# Mutating an antibody Fv against a Gemmataceae carboxypeptidase regulatory-like domain-containing protein

Target sequence: MTNRAMTDKRPLPKALGRMLGMGLLAGLLAAVGCAGERKPIVPVRGTIRFSDGQPLPAGTTLKFEPAEGRTGTATATVEAGGSFQAIHVSGRSGVEIGKYMVQVFPPREAEKEFYKYVSREAAEGSLIAEVREGTENLQLTLPKTGRSP

Starting Fv: VH: DVQLQESGPSLVKPSQTLSLTCSVTGDFVAFFERSWIRKFPGNRLEYMGFVDYRGRTGYNPSLKSRISITRDTSKNQYYLDLNSVTTEDTATYYCANYGGGYWGQGTLVTVSA VL: DIVLTQSPATLSVTPGNSVSLSCRASQSIDDDLHWYQQKSHESPRLLIKYVDYLMSGIPSRFSGSGSGTDFTLSINSVETEDFGMYFCQQSKSDPYTFGGGTKLEIK

The two are predicted to dock like this:
């Protein structure tokens, strides 16, 4: 199955550049009623690869679980080539500023290979993402183990 | 927190269509493959089918002529339709994520005249 | 369809003791064997994927072994929360199928 994941490689989606404007969130922070306690939602895009350099397969789900504080979660589907764009639990595009454990869930087609080479620690949150204003290109690397089946 | 909850009729007459809804909270239905599984009296489990993140479906061949699994991403729901039911379709129906990590509570559906 | 035969059908154990649950496939399923737990009035819970990959939140006293046609779920030092039904499930061939279950109950 890992060989099939590699055949779905694509260049970065043309839409990715159009969707990641830096100006989307600048005004929202000032308008929120409980704004002093809420974190801004900023656009978050990126790529995720295995430690051997191969992109994660299309259909992989990433969940951004808060590592600190009370931020909401966010979710992304990995596209061919390993690219992703996150959506906040509210349905808005982006992720609240904060620190996240990134949980990784393989698609059906890649599940067997994933569980063969990716440890539970790596899949469940040892991968940390820090989201700040201006986060444009989040580069994530998921460790592979040398486990034999 | 991700939650899945089944809803629909608890009693359906033979020859009718059984229609169930899975409502998803804390997650987006489009991001995971979504499945239906049922448990018959006597603890036998049957995998019924799925709809994947692109909206493609796969069905248990024993049900293929009668089953439809669909989703509505705007409502964050997915659905089971099982046509032409008989008393042998009496079971507890579960919606679940692919990989089995999240399951609904299950809903008992009785097919009886 | 691939038939999974689980034995024993019921296993009585005193907490603190260890147990092994068997699942046999009607044909080779390589390592495509998964284990679920279902307690009374609860939904199934995934314990193990692909023979020996222990899922998040599952205690380390659970482990799996086997390949091909013969598979084992082991519970080292059973705790009171472990009582319930255990099902194996194969993903080698469509349709996916489940075993008939083993009931783990207090002795």
């Amino acid at each position: 199955m890992t060989n099939r994941a590699m055949t779905d490689k694509r260049p970065l989606p043309k839409a990715l550049g159009r969707m990641l404007g830096m100006g989307l969130l600048a005004g929202l922070l000032a308008a929120v009623g409980c704004a002093g306690e809420r974190k801004p939602i900023v656009p978050v895009r990126g790529t995720i690869r295995f430690s051997d350099g191969q992109p994660l397969p299309a259909g992989t789900t990433l969940k951004f679980e808060p590592a600190e504080g009370r931020t909401g979660t966010a979710t992304a589907t990995v596209e061919a080539g390993g690219s992703f764009q996150a959506i906040h639990v509210s349905g808005r595009s982006g992720v609240e500023i904060g620190k996240y454990m990134v949980q990784v869930f393989p698609p059906r087609e890649a599940e067997k290979e994933f569980y063969k080479y990716v440890s539970r620690e790596a899949a469940e949150g040892s991968l940390i993402a820090e989201v700040r204003e201006g986060t444009e290109n989040l580069q994530l690397t998921l460790p592979k183990t040398g486990r034999s089946p | 927190d991700v939650q899945l909850q089944e809803s629909g009729p608890s009693l359906v007459k033979p020859s009718q269509t059984l229609s169930l809804t899975c409502s998803v909270t804390g997650d987006f239905v489009a991001f995971f493959e979504r499945s239906w599984i049922r448990k018959f009296p006597g603890n036998r489990l049957e995998y019924m089918g799925f709809v994947d993140y692109r909206g493609r479906t796969g069905y248990n061949p024993s049900l293929k002529s009668r089953i439809s699994i669909t989703r509505d991403t705007s409502k964050n729901q997915y659905y089971l339709d099982l046509n032409s039911v008989t008393t042998e379709d009496t079971a507890t129906y579960y919606c679940a994520n692919y990989g089995g990590g999240y399951w609904g509570q299950g809903t008992l559906v009785t097919v009886s005249a | 369809d691939i038939v999974l035969t689980q034995s024993p059908a019921t296993l009585s154990v005193t907490p603190g003791n260890s147990v092994s649950l068997s699942c046999r496939a009607s044909q080779s399923i390589d390592d495509d064997l998964h284990w679920y737990q279902q307690k009374s009035h609860e939904s199934p819970r995934l314990l193990i994927k692909y023979v020996d990959y222990l899922m998040s939140g599952i205690p380390s006293r659970f482990s799996g072994s086997g390949s091909g046609t013969d598979f084992t779920l082991s519970i080292n030092s059973v705790e009171t929360e472990d009582f319930g039904m255990y099902f194996c499930q194969q993903s080698k061939s469509d349709p996916y199928t489940f075993g008939g279950g083993t009931k783990l109950e207090i002795k």

The site on this carboxypeptidase regulatory-like domain-containing protein had a largely uncharged face, including Thr61, Thr75, Ile87, Val89 and Phe105, which met heavy CDR-H1. Beside it, a charged stretch from Arg108 to Glu124 met both antibody chains.

Numbering runs sequentially along each chain. Binder residues are labelled heavy or light, and unlabelled residues belong to the target. All structures and effects were computed, and none was measured by experiment. Each trial was compared with the parent sequence, the best design up to that point.

## Trial 1

The Fv carrying heavy Glu33Arg and light Tyr50Leu was predicted to bind far worse than the parent sequence. No reliable pose emerged. Heavy Glu33 had formed a salt bridge with Arg108, which an arginine would be expected to repel. Light Tyr50 had hydrogen-bonded to Glu111 and lain against Glu111, Lys112 and Tyr115, and leucine lacks both its hydroxyl and its ring. Either change could have been responsible.

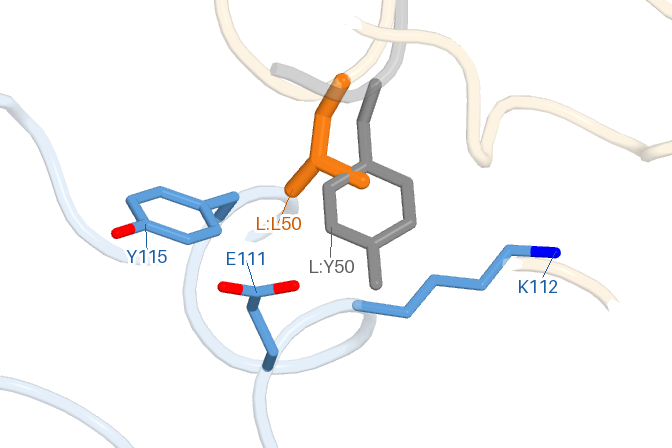
Light Tyr50Leu, overlaid on the parent pose, is shown near Glu111, Lys112 and Tyr115, with the old side chain gray, the new one orange and target residues blue. Throughout, dashed lines are the polar contacts of just the one model drawn; the text counts only contacts that most of the models share.

## Trial 2

Applied to the parent sequence, heavy Phe32Trp and light Tyr50Ala strongly disfavored predicted binding. The complex could not be modelled with confidence. Heavy Phe32 had rested on Thr61 and Phe105, where tryptophan may have been too bulky, while alanine removed the light Tyr50 ring and hydroxyl.

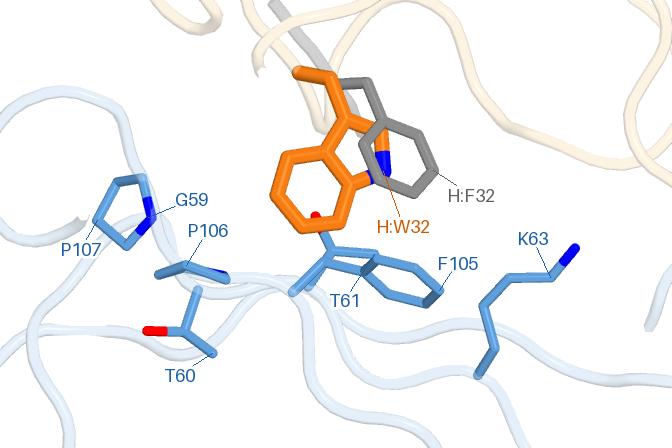
Heavy Phe32Trp is overlaid on the parent pose near Thr61, Lys63 and Phe105.

## Trial 3

With heavy Phe28Asn and light Tyr50Arg, predicted binding worsened sharply. The pose was again uncertain. Heavy Phe28 had covered Ile87, His88, Val89 and Gly91, a patch probably ill suited to a small polar amide. Light Arg50 might have paired with Glu111, but would also have brought positive charge near Lys112.

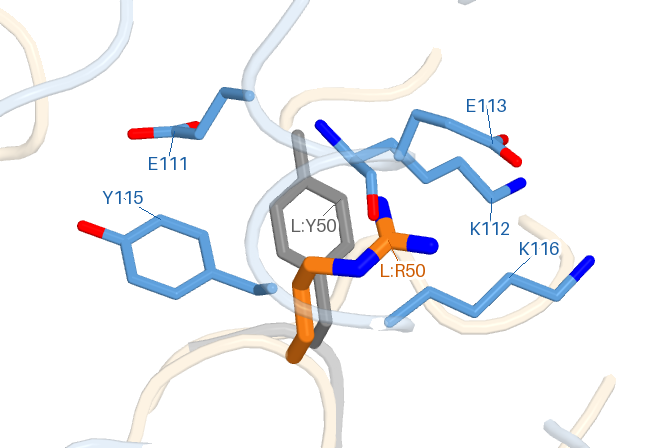
Light Tyr50Arg is overlaid on the parent pose near Glu111, Lys112 and Tyr115.

## Trial 4

The variant with heavy Phe31Tyr and light Tyr50Trp fell far below the parent sequence in predicted binding. It had no dependable pose. Heavy Phe31 had touched Thr75, Ala76, Thr77 and Ile87, perhaps leaving no room for a hydroxyl. Every replacement of light Tyr50, even this aromatic one, had accompanied a large loss. That suggested a specific fit for tyrosine, although it was never mutated alone.

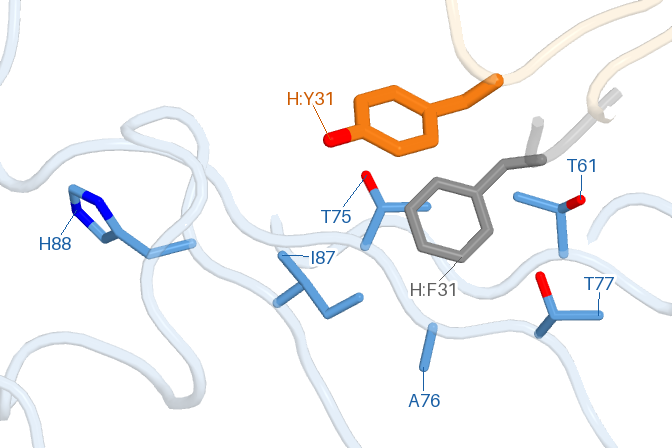
Heavy Phe31Tyr is shown with Thr61, Thr75, Ala76, Thr77 and Ile87.

## Trial 5

Introducing heavy Phe50Tyr and heavy Tyr98Arg disfavored binding in the model. Heavy position 50 lost its packing against Arg108. Heavy Arg98 still touched Arg108, now placing like charges together, and lacked the tyrosine's hydrogen bond to Glu111. As the pose moved, light Tyr96 released Arg108 and heavy Arg56 lost its salt bridge with Glu109. Disruption around Arg108 plausibly explained the decline.

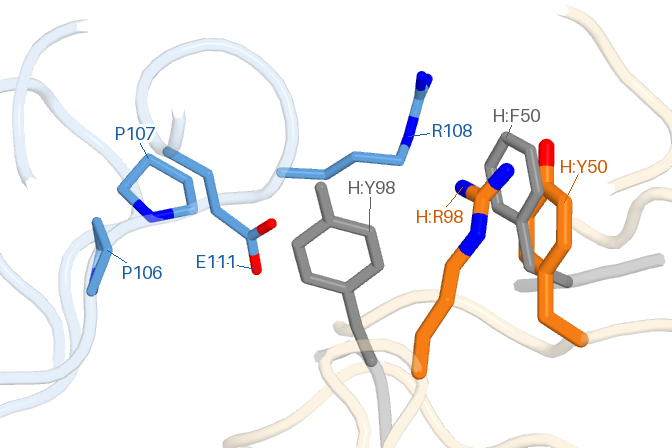
Heavy Tyr98Arg and heavy Phe50Tyr are shown with Pro106, Pro107, Arg108 and Glu111.

## Trial 6

For heavy Arg56Lys and heavy Gly101Ile, the prediction was improved binding. Heavy Lys56 gave up the salt bridge with Glu109, but heavy Arg54 took it over in a shifted pose. Heavy Ile101 packed against Phe105, which glycine had not reached, and heavy Tyr98 gained contact with Pro107. Added nonpolar contact with charge pairing preserved may have accounted for the gain. Both mutations were carried forward.

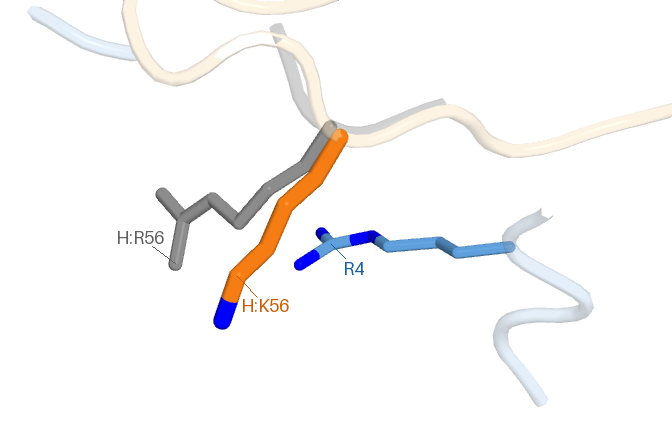
Heavy Arg56Lys is shown with Arg4, the parent binder being overlaid on the new pose.

## Trial 7

Carrying heavy Asp27Asn and heavy Tyr102Phe, the Fv underperformed the parent sequence in predicted binding. Heavy position 27 lost a faint contact with Thr75, while heavy Phe102 only grazed Phe105. The pose shifted and heavy Tyr98 left Pro107. These small changes did not clearly explain the result.

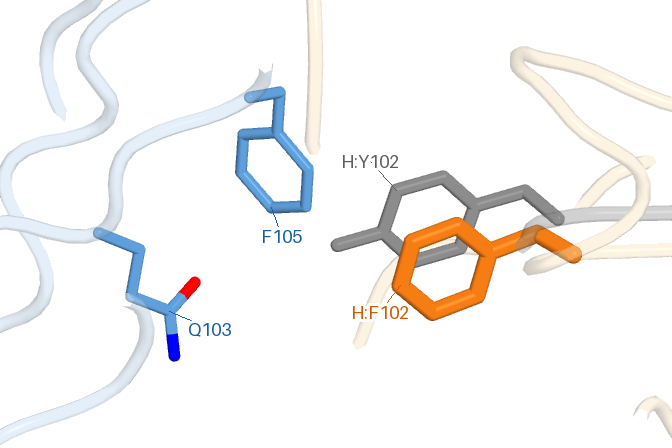
Heavy Tyr102Phe is shown with Gln103 and Phe105.

## Trial 8

Together, heavy Arg54Leu and heavy Gly99Leu were computed to disfavor binding strongly. No trustworthy pose was obtained. Leucine could not maintain the salt bridge from heavy Arg54 to Glu109, and heavy Gly99 had sat just within reach of Glu111. Both mutations thus put hydrocarbon near a carboxylate, a likely mismatch.

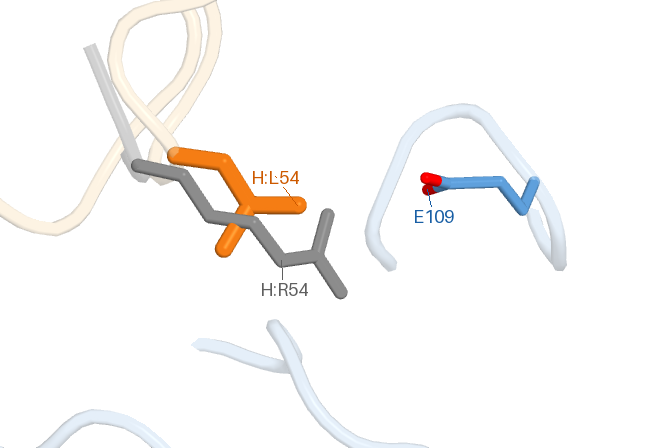
Heavy Arg54Leu is overlaid on the parent pose beside Glu109.

## Trial 9

When heavy Phe28Leu and heavy Tyr98Leu were combined, modelled binding improved. Heavy position 28 stayed hydrophobic and moved from Ile87 and Gly91 to Val89. Heavy Leu98 lost the tyrosine's packing on Pro107, Arg108 and Glu111, along with its hydrogen bond. In the adjusted pose, heavy Phe31 regained Ala76 but lost its backbone hydrogen bond to Thr61. The contacts, mostly losses, did not account for the improvement. Both mutations entered the parent sequence.

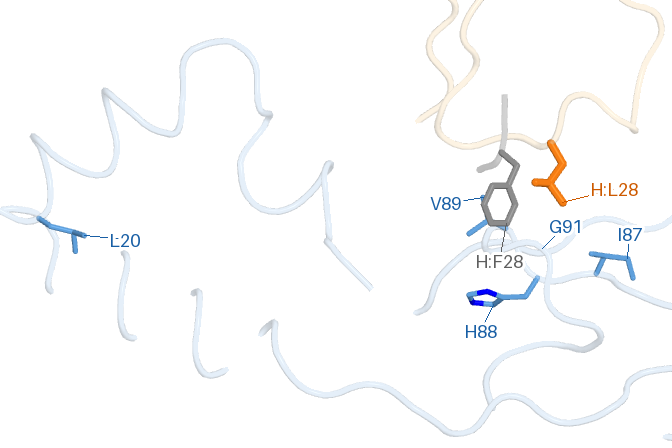
Heavy Phe28Leu is shown with Ile87, His88, Val89 and Gly91.

## Trial 10

The design bearing light Tyr53Asn and light Ser56Glu was predicted to bind far less well than the parent sequence. Light Tyr53 had lain across Tyr115, Ser119 and Arg120 and hydrogen-bonded to the backbone of Val118 and Arg120. The shorter asparagine kept none of this. Light Glu56 replaced a hydrogen bond to Glu124 with a like-charge approach. A new salt bridge from light Asp31 to Lys112 apparently could not compensate.

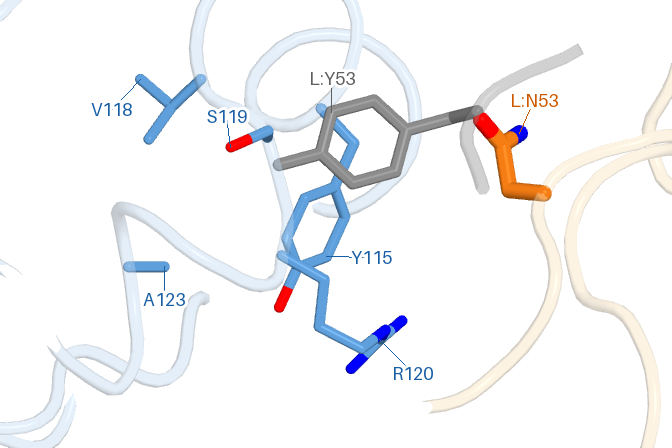
Light Tyr53Asn is shown with Tyr115, Val118, Ser119 and Arg120.

## Trial 11

Applied to the parent sequence, heavy Phe31Ala and heavy Gly99Arg favored predicted binding. Heavy Ala31 surrendered Ala76, Thr77 and Ile87 but kept Thr75 and restored the backbone hydrogen bond to Thr61. Heavy Arg99, where glycine had made no lasting contact, formed a salt bridge with Glu111 and packed against Arg108 despite their like charges. Unlike heavy Arg98 earlier, it found an acidic partner, which may have offset the repulsion. The pose shifted, and light Tyr50 added a hydrogen bond to the Lys112 backbone. Both mutations were kept.

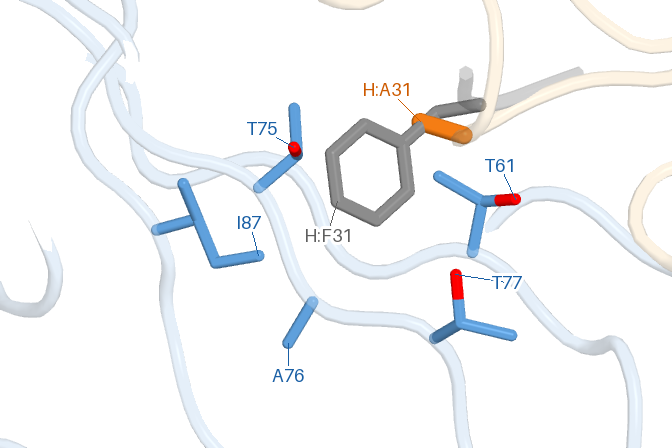
Heavy Phe31Ala is shown with Thr61, Thr75, Ala76, Thr77 and Ile87.

## Trial 12

With heavy Gly26Tyr and light Asp31Gly, computed binding worsened. Heavy Gly26 had brushed Lys63, Thr73 and Val89, whereas the tyrosine brushed only Val89. Light Gly31 lost the aspartate's slight contact with Lys112. Heavy Arg99 gained contacts, so the cause was unclear, though exchanging glycines could have altered the loops.

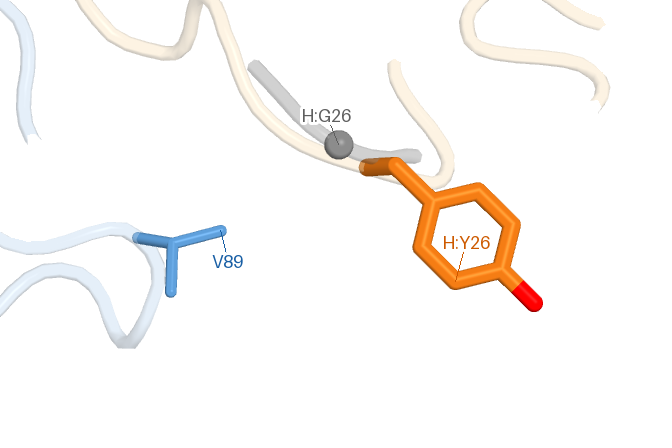
Heavy Gly26Tyr is shown beside Val89.

## Trial 13

The Fv with heavy Asp27Glu and heavy Leu28Lys roughly matched the parent sequence in predicted binding. The longer heavy Glu27 reached Lys63 to form a salt bridge. Heavy Lys28 kept Val89, probably through its aliphatic stem, and exchanged Ile87 for Gly91. Gains and losses may have cancelled, and neither mutation was retained.

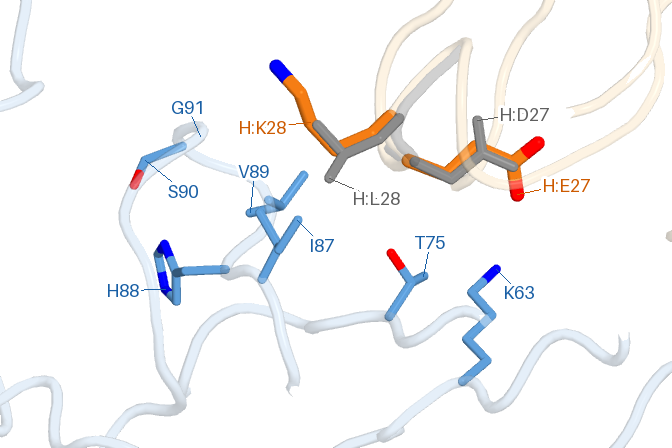
Heavy Leu28Lys and heavy Asp27Glu are shown with Lys63, Ile87, Val89 and Gly91.

## Trial 14

Combining heavy Phe32Gly and heavy Leu98His was about neutral for modelled binding. Removing the heavy Phe32 ring vacated Thr61 and Phe105, but heavy His98 packed against both in a shifted pose. Heavy Gly32 took over the backbone hydrogen bond to Thr61 from heavy Ala31. A ring from another loop thus appeared able to serve the same surface. The parent sequence was unchanged.

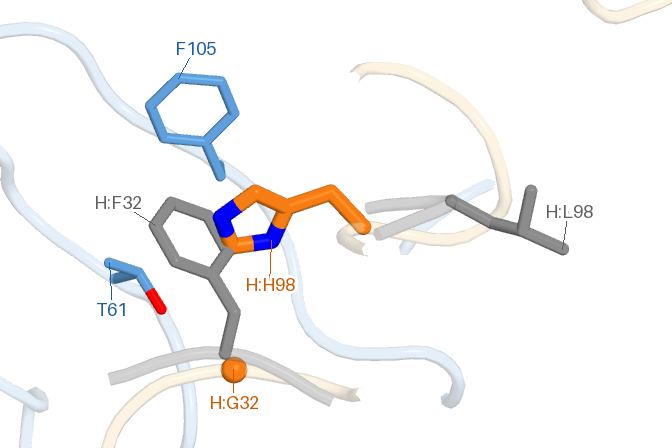
Heavy Leu98His and heavy Phe32Gly are shown with Thr61 and Phe105, the parent binder being overlaid on the new pose.

## Trial 15

For heavy Glu33Gln and light Tyr53Asn, the prediction was much worse binding. The neutral heavy Gln33 lost the salt bridge with Arg108, and heavy Tyr47 lost its hydrogen bond there. Light Asn53 only skimmed Arg120, without the tyrosine's backbone hydrogen bonds or Tyr115 packing. Its recurrence in a large loss implicated this mutation, though its partner could also have contributed.

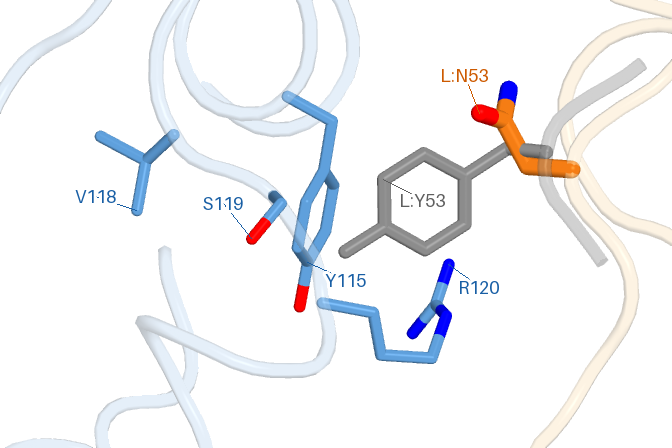
Light Tyr53Asn is shown with Tyr115, Val118, Ser119 and Arg120.

## Trial 16

Bearing heavy Ala31Gly and heavy Gly100Phe, the Fv underperformed the parent sequence in computed binding. Heavy Gly31 kept the backbone hydrogen bond to Thr61 but had no methyl to touch Thr75. Heavy Phe100 found no stable partner, although the glycine had grazed Phe105. The pose moved, heavy Leu98 replaced heavy Phe32 against Phe105, and light Asp94 lost a salt bridge with Arg108. The added bulk may have displaced neighboring contacts.

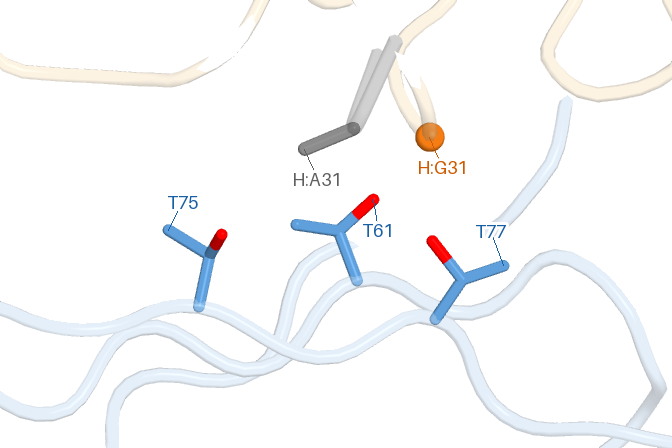
Heavy Ala31Gly is shown with Thr61, Thr75 and Thr77.

## The resulting design

The best design came from trial 11 and carried heavy Phe28Leu, Phe31Ala, Arg56Lys, Tyr98Leu, Gly99Arg and Gly101Ile, with the light chain unchanged. It was predicted to bind far better than the start, with a confidently modelled interface.

Final Fv: VH: DVQLQESGPSLVKPSQTLSLTCSVTGDLVAAFERSWIRKFPGNRLEYMGFVDYRGKTGYNPSLKSRISITRDTSKNQYYLDLNSVTTEDTATYYCANLRGIYWGQGTLVTVSA VL: DIVLTQSPATLSVTPGNSVSLSCRASQSIDDDLHWYQQKSHESPRLLIKYVDYLMSGIPSRFSGSGSGTDFTLSINSVETEDFGMYFCQQSKSDPYTFGGGTKLEIK

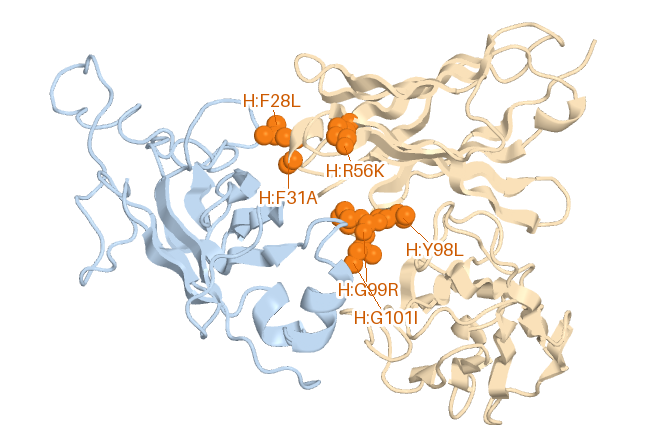
The whole final complex is shown with the target pale blue, the binder pale orange and side chains that differ from the start as orange spheres.

## What the target wants

Because mutations came in pairs, individual preferences remained inferences. The predictions favored tyrosines at light 50 and 53, with rings against Tyr115 and hydrogen bonds to Glu111 and the target backbone. They also favored complementary charges: heavy Glu33 and light Asp94 for Arg108, heavy Arg54 for Glu109, heavy Arg99 and light Lys49 for Glu111, and light Asp32 for Lys112. Heavy Tyr47, heavy Phe50 and light Tyr96 surrounded Arg108, while light Ser56 offered Glu124 a neutral hydroxyl.

On the uncharged face, the predictions favored leucine at heavy 28 against Ile87 and Val89, alanine at heavy 31 with its backbone bonded to Thr61, and a ring such as heavy Phe32 against Phe105. They argued against replacing either of the light tyrosines at 50 and 53, removing the charge partners of Arg108 or Glu109, placing an acid beside Glu124, or adding bulky rings at heavy 26 or 100.